An isoleucine flanked by glycines sits at the heart of this site on a hydrogenase maturation protease from Methanomicrobiaceae. Around it lie hydrophobic helix surfaces, the edge of a strand and several acidic side chains. The binder is an 87-residue minibinder.

Target: MTEKRCLNTGKKCIRVIGCGNLLMGNDSAGLRVLDILEKSCSGLELIEGGTGGIGLLPLIEGADLVIIADAMTGICKNPGDIRIFAETPPYKPSRMSFQDIGVAEVIDIARELNPGTEIIAVGIEAGTIAEYSDKIDPGVMEGVRNASILIMDVVDEKDN

Starting binder: GLFSIKNGRIRAPDYTPEQMRIGSFHIRAVMKAVREIPDDDALFDELIDILAQVSDPDVNDMLMFVIRLLLPPELYERVRRENERRQ

This is the structural model for those sequences.
Amino acid sequence: MTEKRCLNTGKKCIRVIGCGNLLMGNDSAGLRVLDILEKSCSGLELIEGGTGGIGLLPLIEGADLVIIADAMTGICKNPGDIRIFAETPPYKPSRMSFQDIGVAEVIDIARELNPGTEIIAVGIEAGTIAEYSDKIDPGVMEGVRNASILIMDVVDEKDN
Amino acid sequence: GLFSIKNGRIRAPDYTPEQMRIGSFHIRAVMKAVREIPDDDALFDELIDILAQVSDPDVNDMLMFVIRLLLPPELYERVRRENERRQ
């Protein structure tokens, strides 16, 4: 059972955007982070980011801090490992086609459009993504839990 | 629109891969035009030309959002009115 662990007192506008698709296995990781934070935090704007493309741009505008949680491939050795990017995350084409470069490209654009907004990406290593599965691999789900804790720590730090 | 609300949570619209490709290309064209064209009338003409290349209304709305962030209010309003007139 998850208890409330963090509170944003409203001194800063903090948004957490979780990307992905609940029907695509490990690609649901970012959305599952939102489910944990909803139960564990108060005062955060929790937003579903879909595919993580240009639709994110209006969701970034006006915030002090935006944290984007997304499943990524090739950023870490093991599925469920997490990596924080204070810069644009590296794109690894071995997993994704040219047409799947949404989140990384959007972060580049968003930083230019919103220089006063801090943007942090939290990538969760997805390994293999199964199509049309509502199941997430246990290792990736542990990564979801760890990413959620890390995000709560970031929120606590910024609220001070 | 640019957002929806379901079950109390804001959700970004899902763009198709083609909308993403067209949108990304034209967003970068807008950003380049704003950076490189100092004359307001010339910039206006270029932005209208860019907007005219995008018939998809969801992508057009996204371009107008980006333009609002980049332009002074008076120039933005000129672009917005002409874009609406053309639609």

All structures and effects on binding described here come from computation, not experiment. Each trial substitutes binder residues in the reference, the best design so far.

## Trial 1: position 10

Problem: Binder Ile10 rests on target Ile47 and forms a backbone hydrogen bond with target Glu48. What does arginine in place of Ile10 do?

Solution: Predicted binding is about unchanged, and the reference stays. Arginine keeps these contacts and adds a salt bridge to target Glu45, perhaps offset by repulsion from target Arg15.

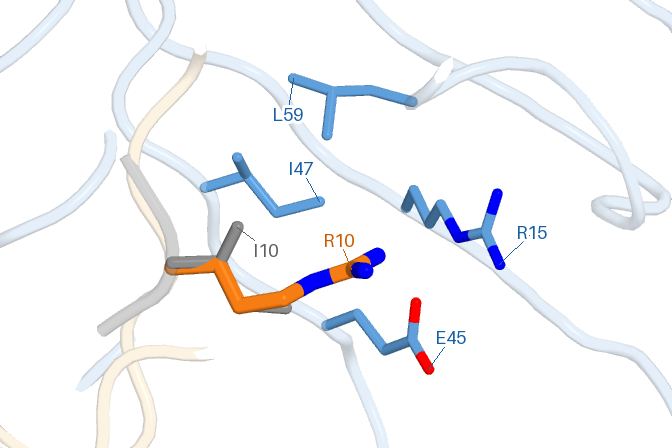
Arginine in place of Ile10 near target Arg15, Glu45 and Ile47, with the old side chain gray, the new one orange and the target blue. Throughout, dashed lines are the polar contacts of just the one model drawn; the discussion ignores those that don't recur across predictions.

## Trial 2: position 2

Problem: Binder Leu2, in a loop, lies against target Pro58. How does alanine in place of Leu2 fare?

Solution: It is predicted to diminish binding and is dropped. Alanine makes no steady target contact and may offer too little hydrophobic surface.

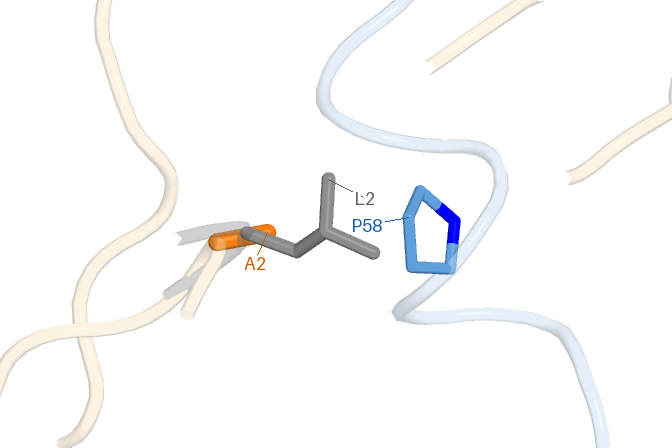
Alanine in place of Leu2, with target Pro58.

## Trial 3: position 69

Problem: Leu69, on the binder's third helix, touches target Glu61 and Leu113. What follows from lysine in place of Leu69?

Solution: Lysine is expected to enhance affinity and enters the reference. It keeps both contacts, adding a salt bridge to Glu61 and a hydrogen bond to target Asn114. A carbon chain with a charged tip probably suits this half-hydrophobic, half-acidic spot.

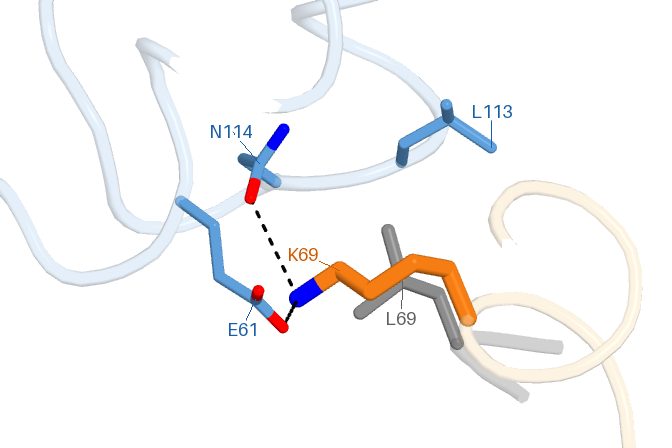
Lysine in place of Leu69, with target Glu61, Leu113 and Asn114.

## Trial 4: position 12

Problem: Binder Ala12, just past the second strand, touches target Gly49 and hydrogen-bonds backbone to backbone with target Glu48. What about leucine in place of Ala12?

Solution: This is a far poorer predicted binder and is discarded. Leucine reaches target Leu59, but the hydrogen bond disappears, the binder shifts and its Lys69 leaves target Glu61. The extra bulk likely pries the backbones apart.

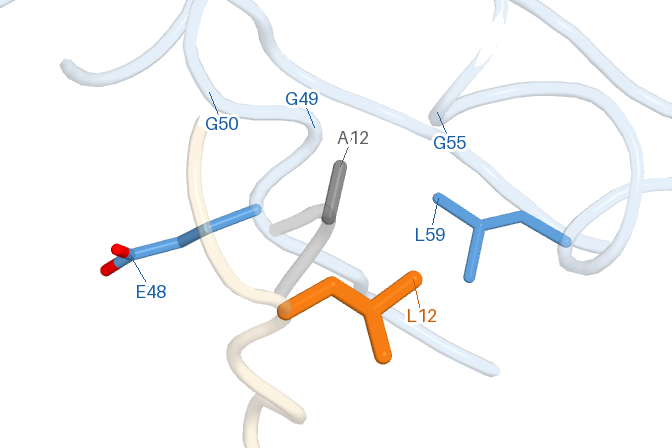
Leucine in place of Ala12, with target Glu48, Gly49 and Leu59.

## Trial 5: position 23

Problem: Gly23, in the binder's first helix, only grazes target Ile54. What happens with leucine in place of Gly23?

Solution: The design scores below the reference and is set aside. Leucine does settle against Ile54, so the contacts leave the loss unexplained.

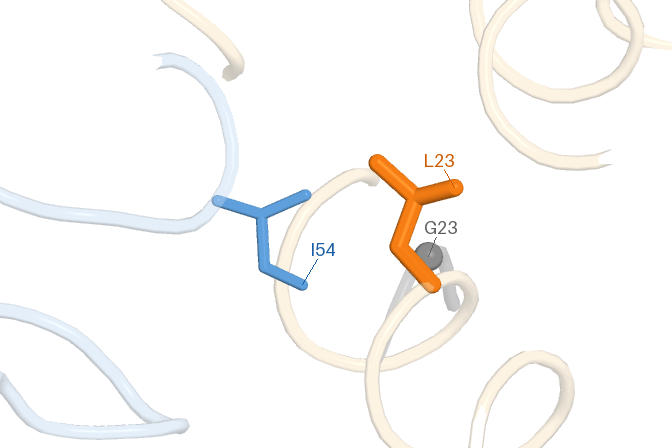
Leucine in place of Gly23, with target Ile54.

## Trial 6: position 12

Problem: With binder Ala12 lying against target Glu48 and Gly49, how does polar glutamine in place of Ala12 compare?

Solution: It is expected to reduce affinity sharply, so alanine stays. Glutamine merely brushes target Gly55, and the backbone hydrogen bond is lost again, suggesting that size matters more than polarity.

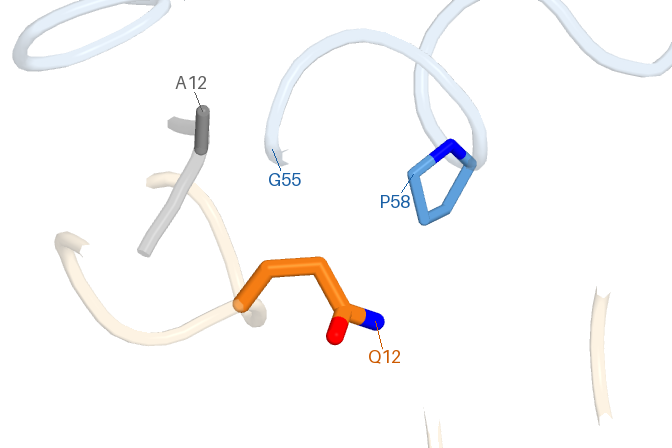
Glutamine in place of Ala12 near target Gly55 and Pro58, with the old binder overlaid on the new pose.

## Trial 7: position 12

Problem: What does flexible methionine in place of Ala12 do to the binder's pairing with target Glu48 and Gly49?

Solution: It scores far below the reference and is rejected. Methionine touches target Leu59 but also forfeits the backbone bond. Flexibility apparently cannot make up for bulk.

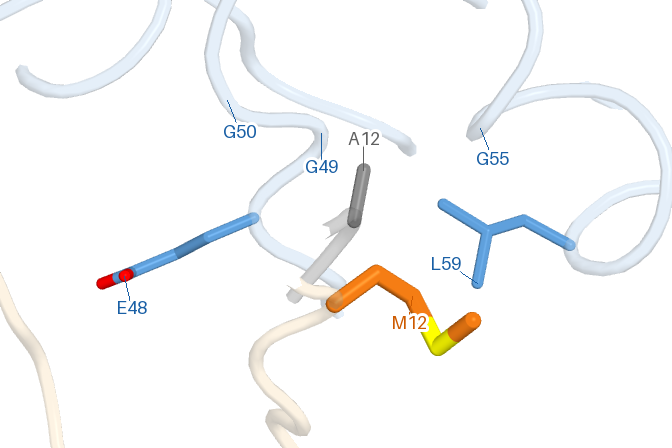
Methionine in place of Ala12, with target Glu48, Gly49 and Leu59.

## Trial 8: positions 9, 12 and 24

Problem: Binder Arg9 touches target Leu34 and forms salt bridges with Asp35, Glu38 and Glu48. Binder Ala12 pairs with Glu48, while Ser24 skims target Ile54 and Ile101. What comes of valine in place of Arg9, asparagine in place of Ala12 and methionine in place of Ser24?

Solution: Together they are predicted to diminish binding, and none is kept. Methionine nestles among target Ile54, Ile101, Glu105, Val106 and Ile109, but valine and asparagine find no steady partner and the binder shifts. Its strand detaches from the target's, a plausible cause that cannot be assigned to one substitution.

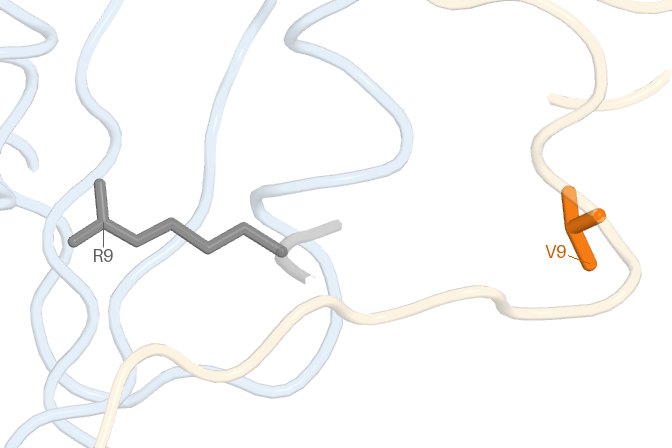
Valine in place of Arg9, with the old binder overlaid on the new pose and no target residue near enough to draw.

## Trial 9: position 9

Problem: Binder Arg9 bridges to target Asp35, Glu38 and Glu48. What is the effect of isoleucine in place of Arg9 alone?

Solution: Affinity is expected to fall steeply, so arginine remains. Isoleucine lies along target Leu46, Ile47 and Glu48 but cannot form salt bridges. This acidic cluster seems to need a positive partner.

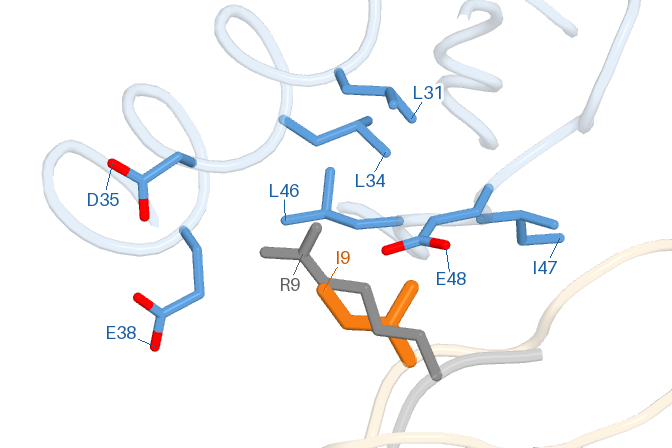
Isoleucine in place of Arg9, with target Asp35, Glu38, Leu46, Ile47 and Glu48.

## Trial 10: positions 15, 65 and 70

Problem: Binder Tyr15 covers target Ile54 and Gly55; Phe65 covers target Leu57, Pro58 and Glu61; Leu70 meets target Leu113. What about lysine in place of Tyr15, leucine in place of Phe65 and histidine in place of Leu70?

Solution: The result is a much poorer predicted binder and is abandoned. No reliable pose emerges, so new contacts cannot be read. Disturbing so much hydrophobic packing at once may be responsible.

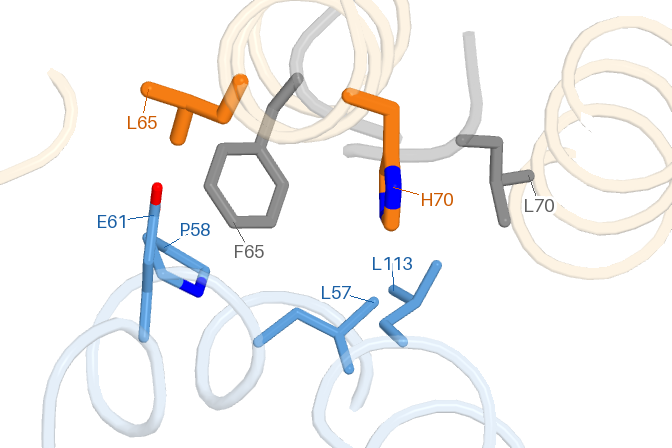
Leucine in place of Phe65 and histidine in place of Leu70, with target Leu57, Pro58, Glu61 and Leu113.

## Trial 11: positions 65, 69 and 70

Problem: Binder Phe65, Lys69 and Leu70 span the target from Leu57 and Pro58 to Glu61 and Leu113. How do valine in place of Phe65, tryptophan in place of Lys69 and phenylalanine in place of Leu70 fare?

Solution: They score far below the reference, which stands. The binder's placement is again uncertain. The third helix may need its particular shape and charge, though no substitution is isolated.

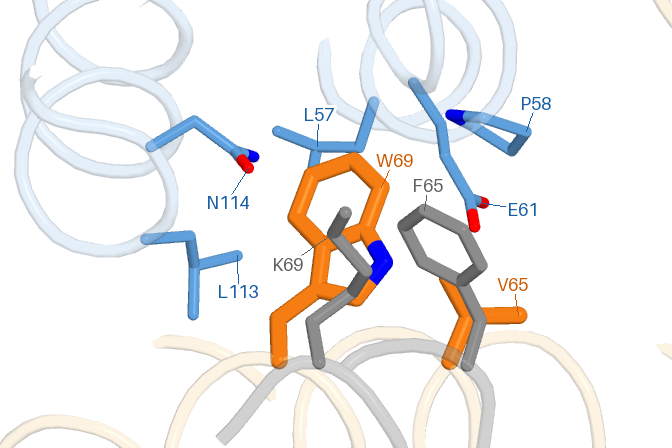
Tryptophan in place of Lys69 and valine in place of Phe65, with target Leu57, Pro58, Glu61 and Leu113.

## Trial 12: position 20

Problem: Met20, in the binder's first helix, leans on target Gly53 and Ile54. What does glutamate in place of Met20 bring?

Solution: It is predicted to boost binding and joins the reference. Glutamate touches target Gly53 and Ile101 and hydrogen-bonds to the backbone of Ile54. That residue begins a helix, where an exposed amide probably welcomes a carboxylate.

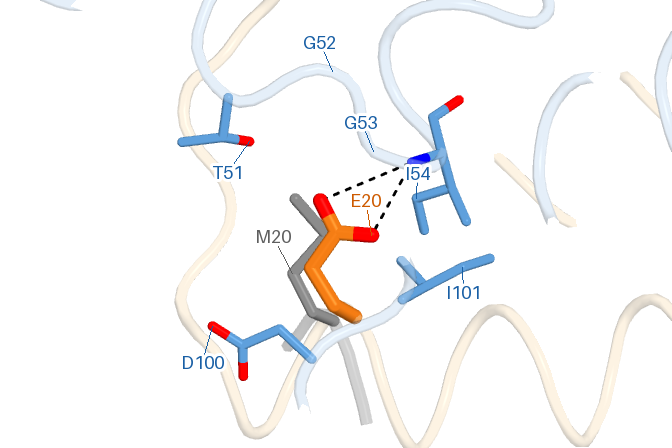
Glutamate in place of Met20, with target Gly53, Ile54 and Ile101.

## Trial 13: position 21

Problem: Binder Arg21 hardly reaches target Ser97. Does lysine in place of Arg21 matter?

Solution: It scores about level with the reference and is not adopted. Lysine touches target Gln99, but keeping the same charge at the interface's rim likely changes little.

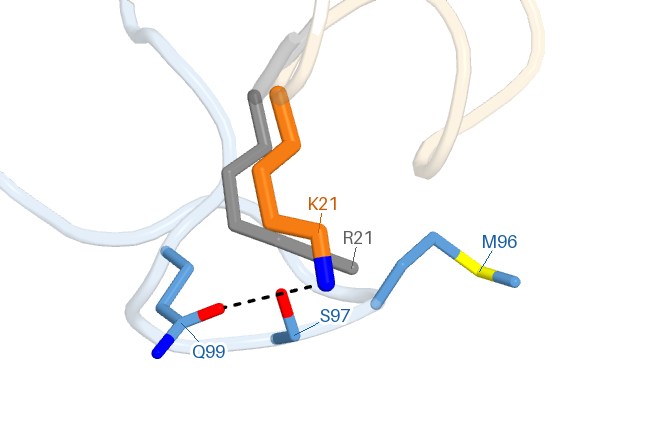
Lysine in place of Arg21, with target Ser97 and Gln99.

## Trial 14: positions 3, 10 and 21

Problem: Binder Phe3 grazes target Leu59, Ile10 lies along target Ile47 and Glu48, and Arg21 skims target Ser97. What results from isoleucine in place of Phe3, arginine in place of Ile10 and lysine in place of Arg21?

Solution: Expected affinity holds about steady, as does the reference. Isoleucine meets target Pro58 and Leu59, arginine again sits between target Glu45 and Arg15, and lysine has no lasting contact. These positions appear tolerant.

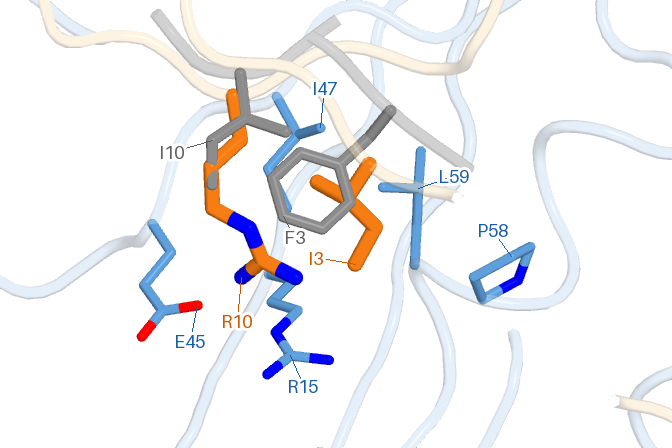
Arginine in place of Ile10 and isoleucine in place of Phe3, with target Arg15, Glu45, Ile47, Pro58 and Leu59.

## Trial 15: position 2

Problem: Binder Leu2 still rests on target Pro58. How does valine in place of Leu2 compare?

Solution: Predicted binding hardly moves, and leucine is retained. Valine loses the Pro58 contact just as alanine does, so that loss alone cannot explain alanine's poorer showing.

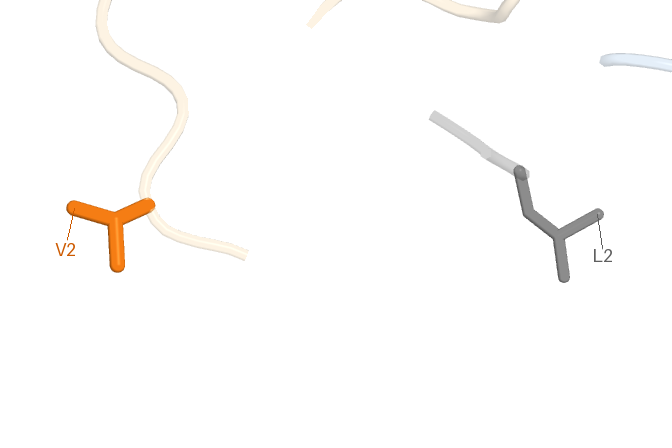
Valine in place of Leu2, with the old binder overlaid on the new pose and no target residue within drawing range.

## Trial 16: positions 11, 15 and 68

Problem: Binder Arg11 and Arg68 form salt bridges with target Glu48 and Glu61 respectively, and Tyr15 touches target Ile54. What about asparagine in place of Arg11, isoleucine in place of Tyr15 and aspartate in place of Arg68?

Solution: The set is expected to reduce affinity greatly and is discarded. Asparagine still touches Glu48 and isoleucine Ile54, but aspartate has no steady partner and both salt bridges vanish. Losing positive charge against an acidic surface is a likely contributor.

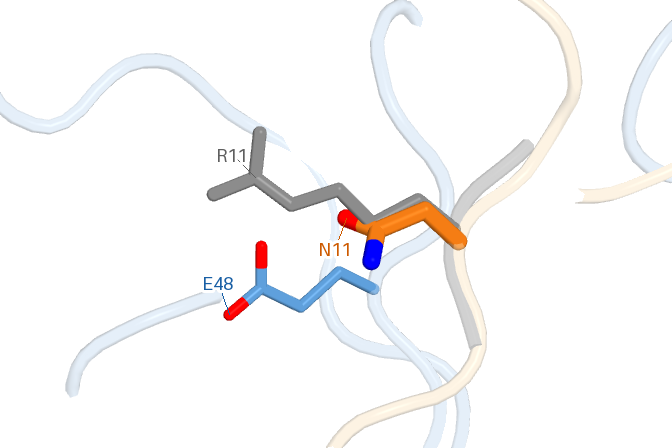
Asparagine in place of Arg11, with target Glu48.

## Trial 17: positions 6, 24 and 31

Problem: Binder Lys6 has no steady target contact, Ser24 touches target Ile101, and Met31 lies on target Ile109 and Glu112. What follows from serine in place of Lys6, arginine in place of Ser24 and arginine in place of Met31?

Solution: This better predicted binder becomes the reference. Ser6 stays clear of the target. Arg24 bonds to the backbone of target Gly102 and bridges to Glu105, while Arg31 bridges to target Asp108 and Glu112 and still touches Ile109. Matching this acidic helix probably helps, though the credit cannot be divided.

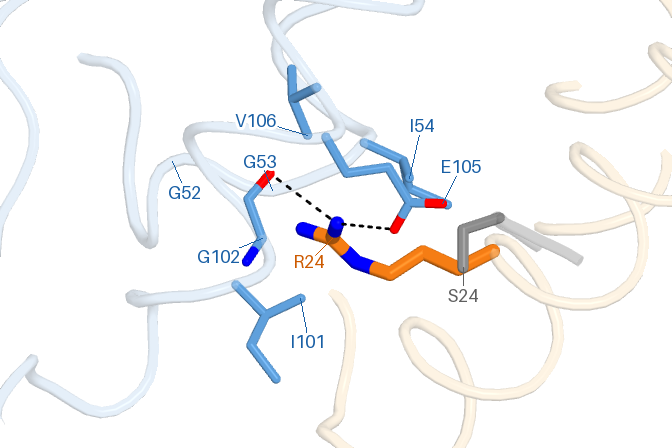
Arginine in place of Ser24, with target Ile101, Gly102 and Glu105.

## Trial 18: positions 3, 20 and 65

Problem: Binder Phe3 touches target Leu59, Glu20 bonds to the backbone of target Ile54, and Phe65 covers target Leu57, Pro58 and Glu61. What do methionine in place of Phe3, glutamine in place of Glu20 and serine in place of Phe65 do?

Solution: They are predicted to diminish binding severely and are dropped. Methionine keeps the Leu59 contact and glutamine bonds to the backbone of target Gly52 and Ile54, but serine holds nothing. Losing the aromatic ring is a plausible cause, untested alone.

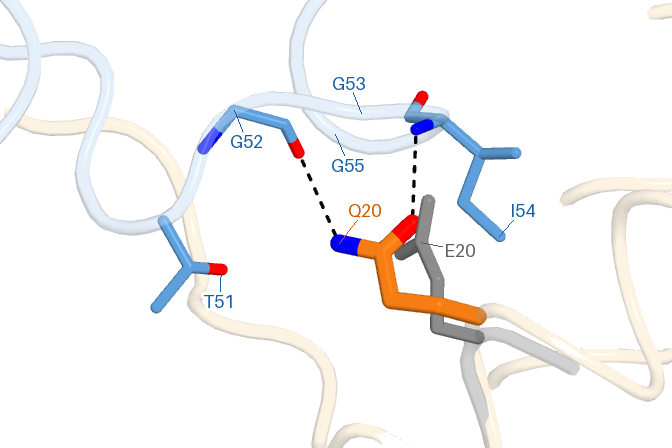
Glutamine in place of Glu20, with target Gly52, Gly53 and Ile54.

## The final design

The best design comes from trial 17 and is a far better predicted binder than the start, with a confidently modelled interface. It carries the new residues Ser6, Glu20, Arg24, Arg31 and Lys69.

Final binder: GLFSISNGRIRAPDYTPEQERIGRFHIRAVRKAVREIPDDDALFDELIDILAQVSDPDVNDMLMFVIRKLLPPELYERVRRENERRQ

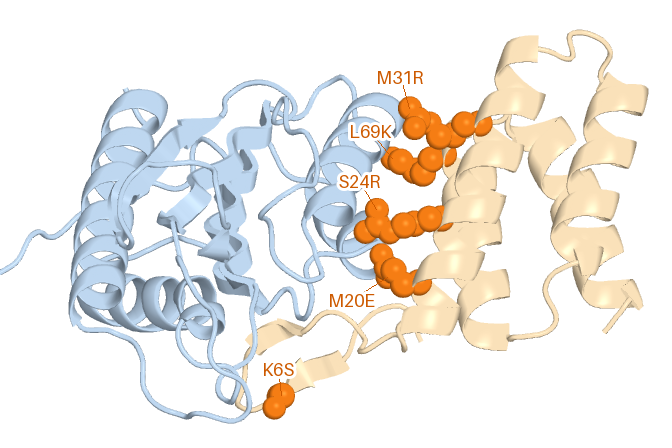
The final complex, with the target pale blue, the binder pale orange and the side chains that differ from the start as orange spheres.

## What this target wants

The predictions favor a hydrophobic center ringed by positive charge. Binder Tyr15, Ile27, Met62, Phe65, Val66 and Leu70 cover target Ile54, Leu57, Pro58, Ile109 and Leu113. Every design that replaces Phe65 scores far lower, though always with other substitutions present.

On the binder, single substitutions support arginine at 9 for target Asp35, Glu38 and Glu48, lysine at 69 for target Glu61, and glutamate at 20 for the target's Ile54 backbone. Arginines at 24 and 31, facing target Glu105, Asp108 and Glu112, are supported only as part of a group. Positions 3, 10 and 21 accept the changes tried with little predicted effect.

The predictions also favor keeping binder position 12 small, so that its backbone can pair with target Glu48. They argue against bulk there, leucine at 23, alanine at 2, and stripping positive charge from residues that face the target's acids.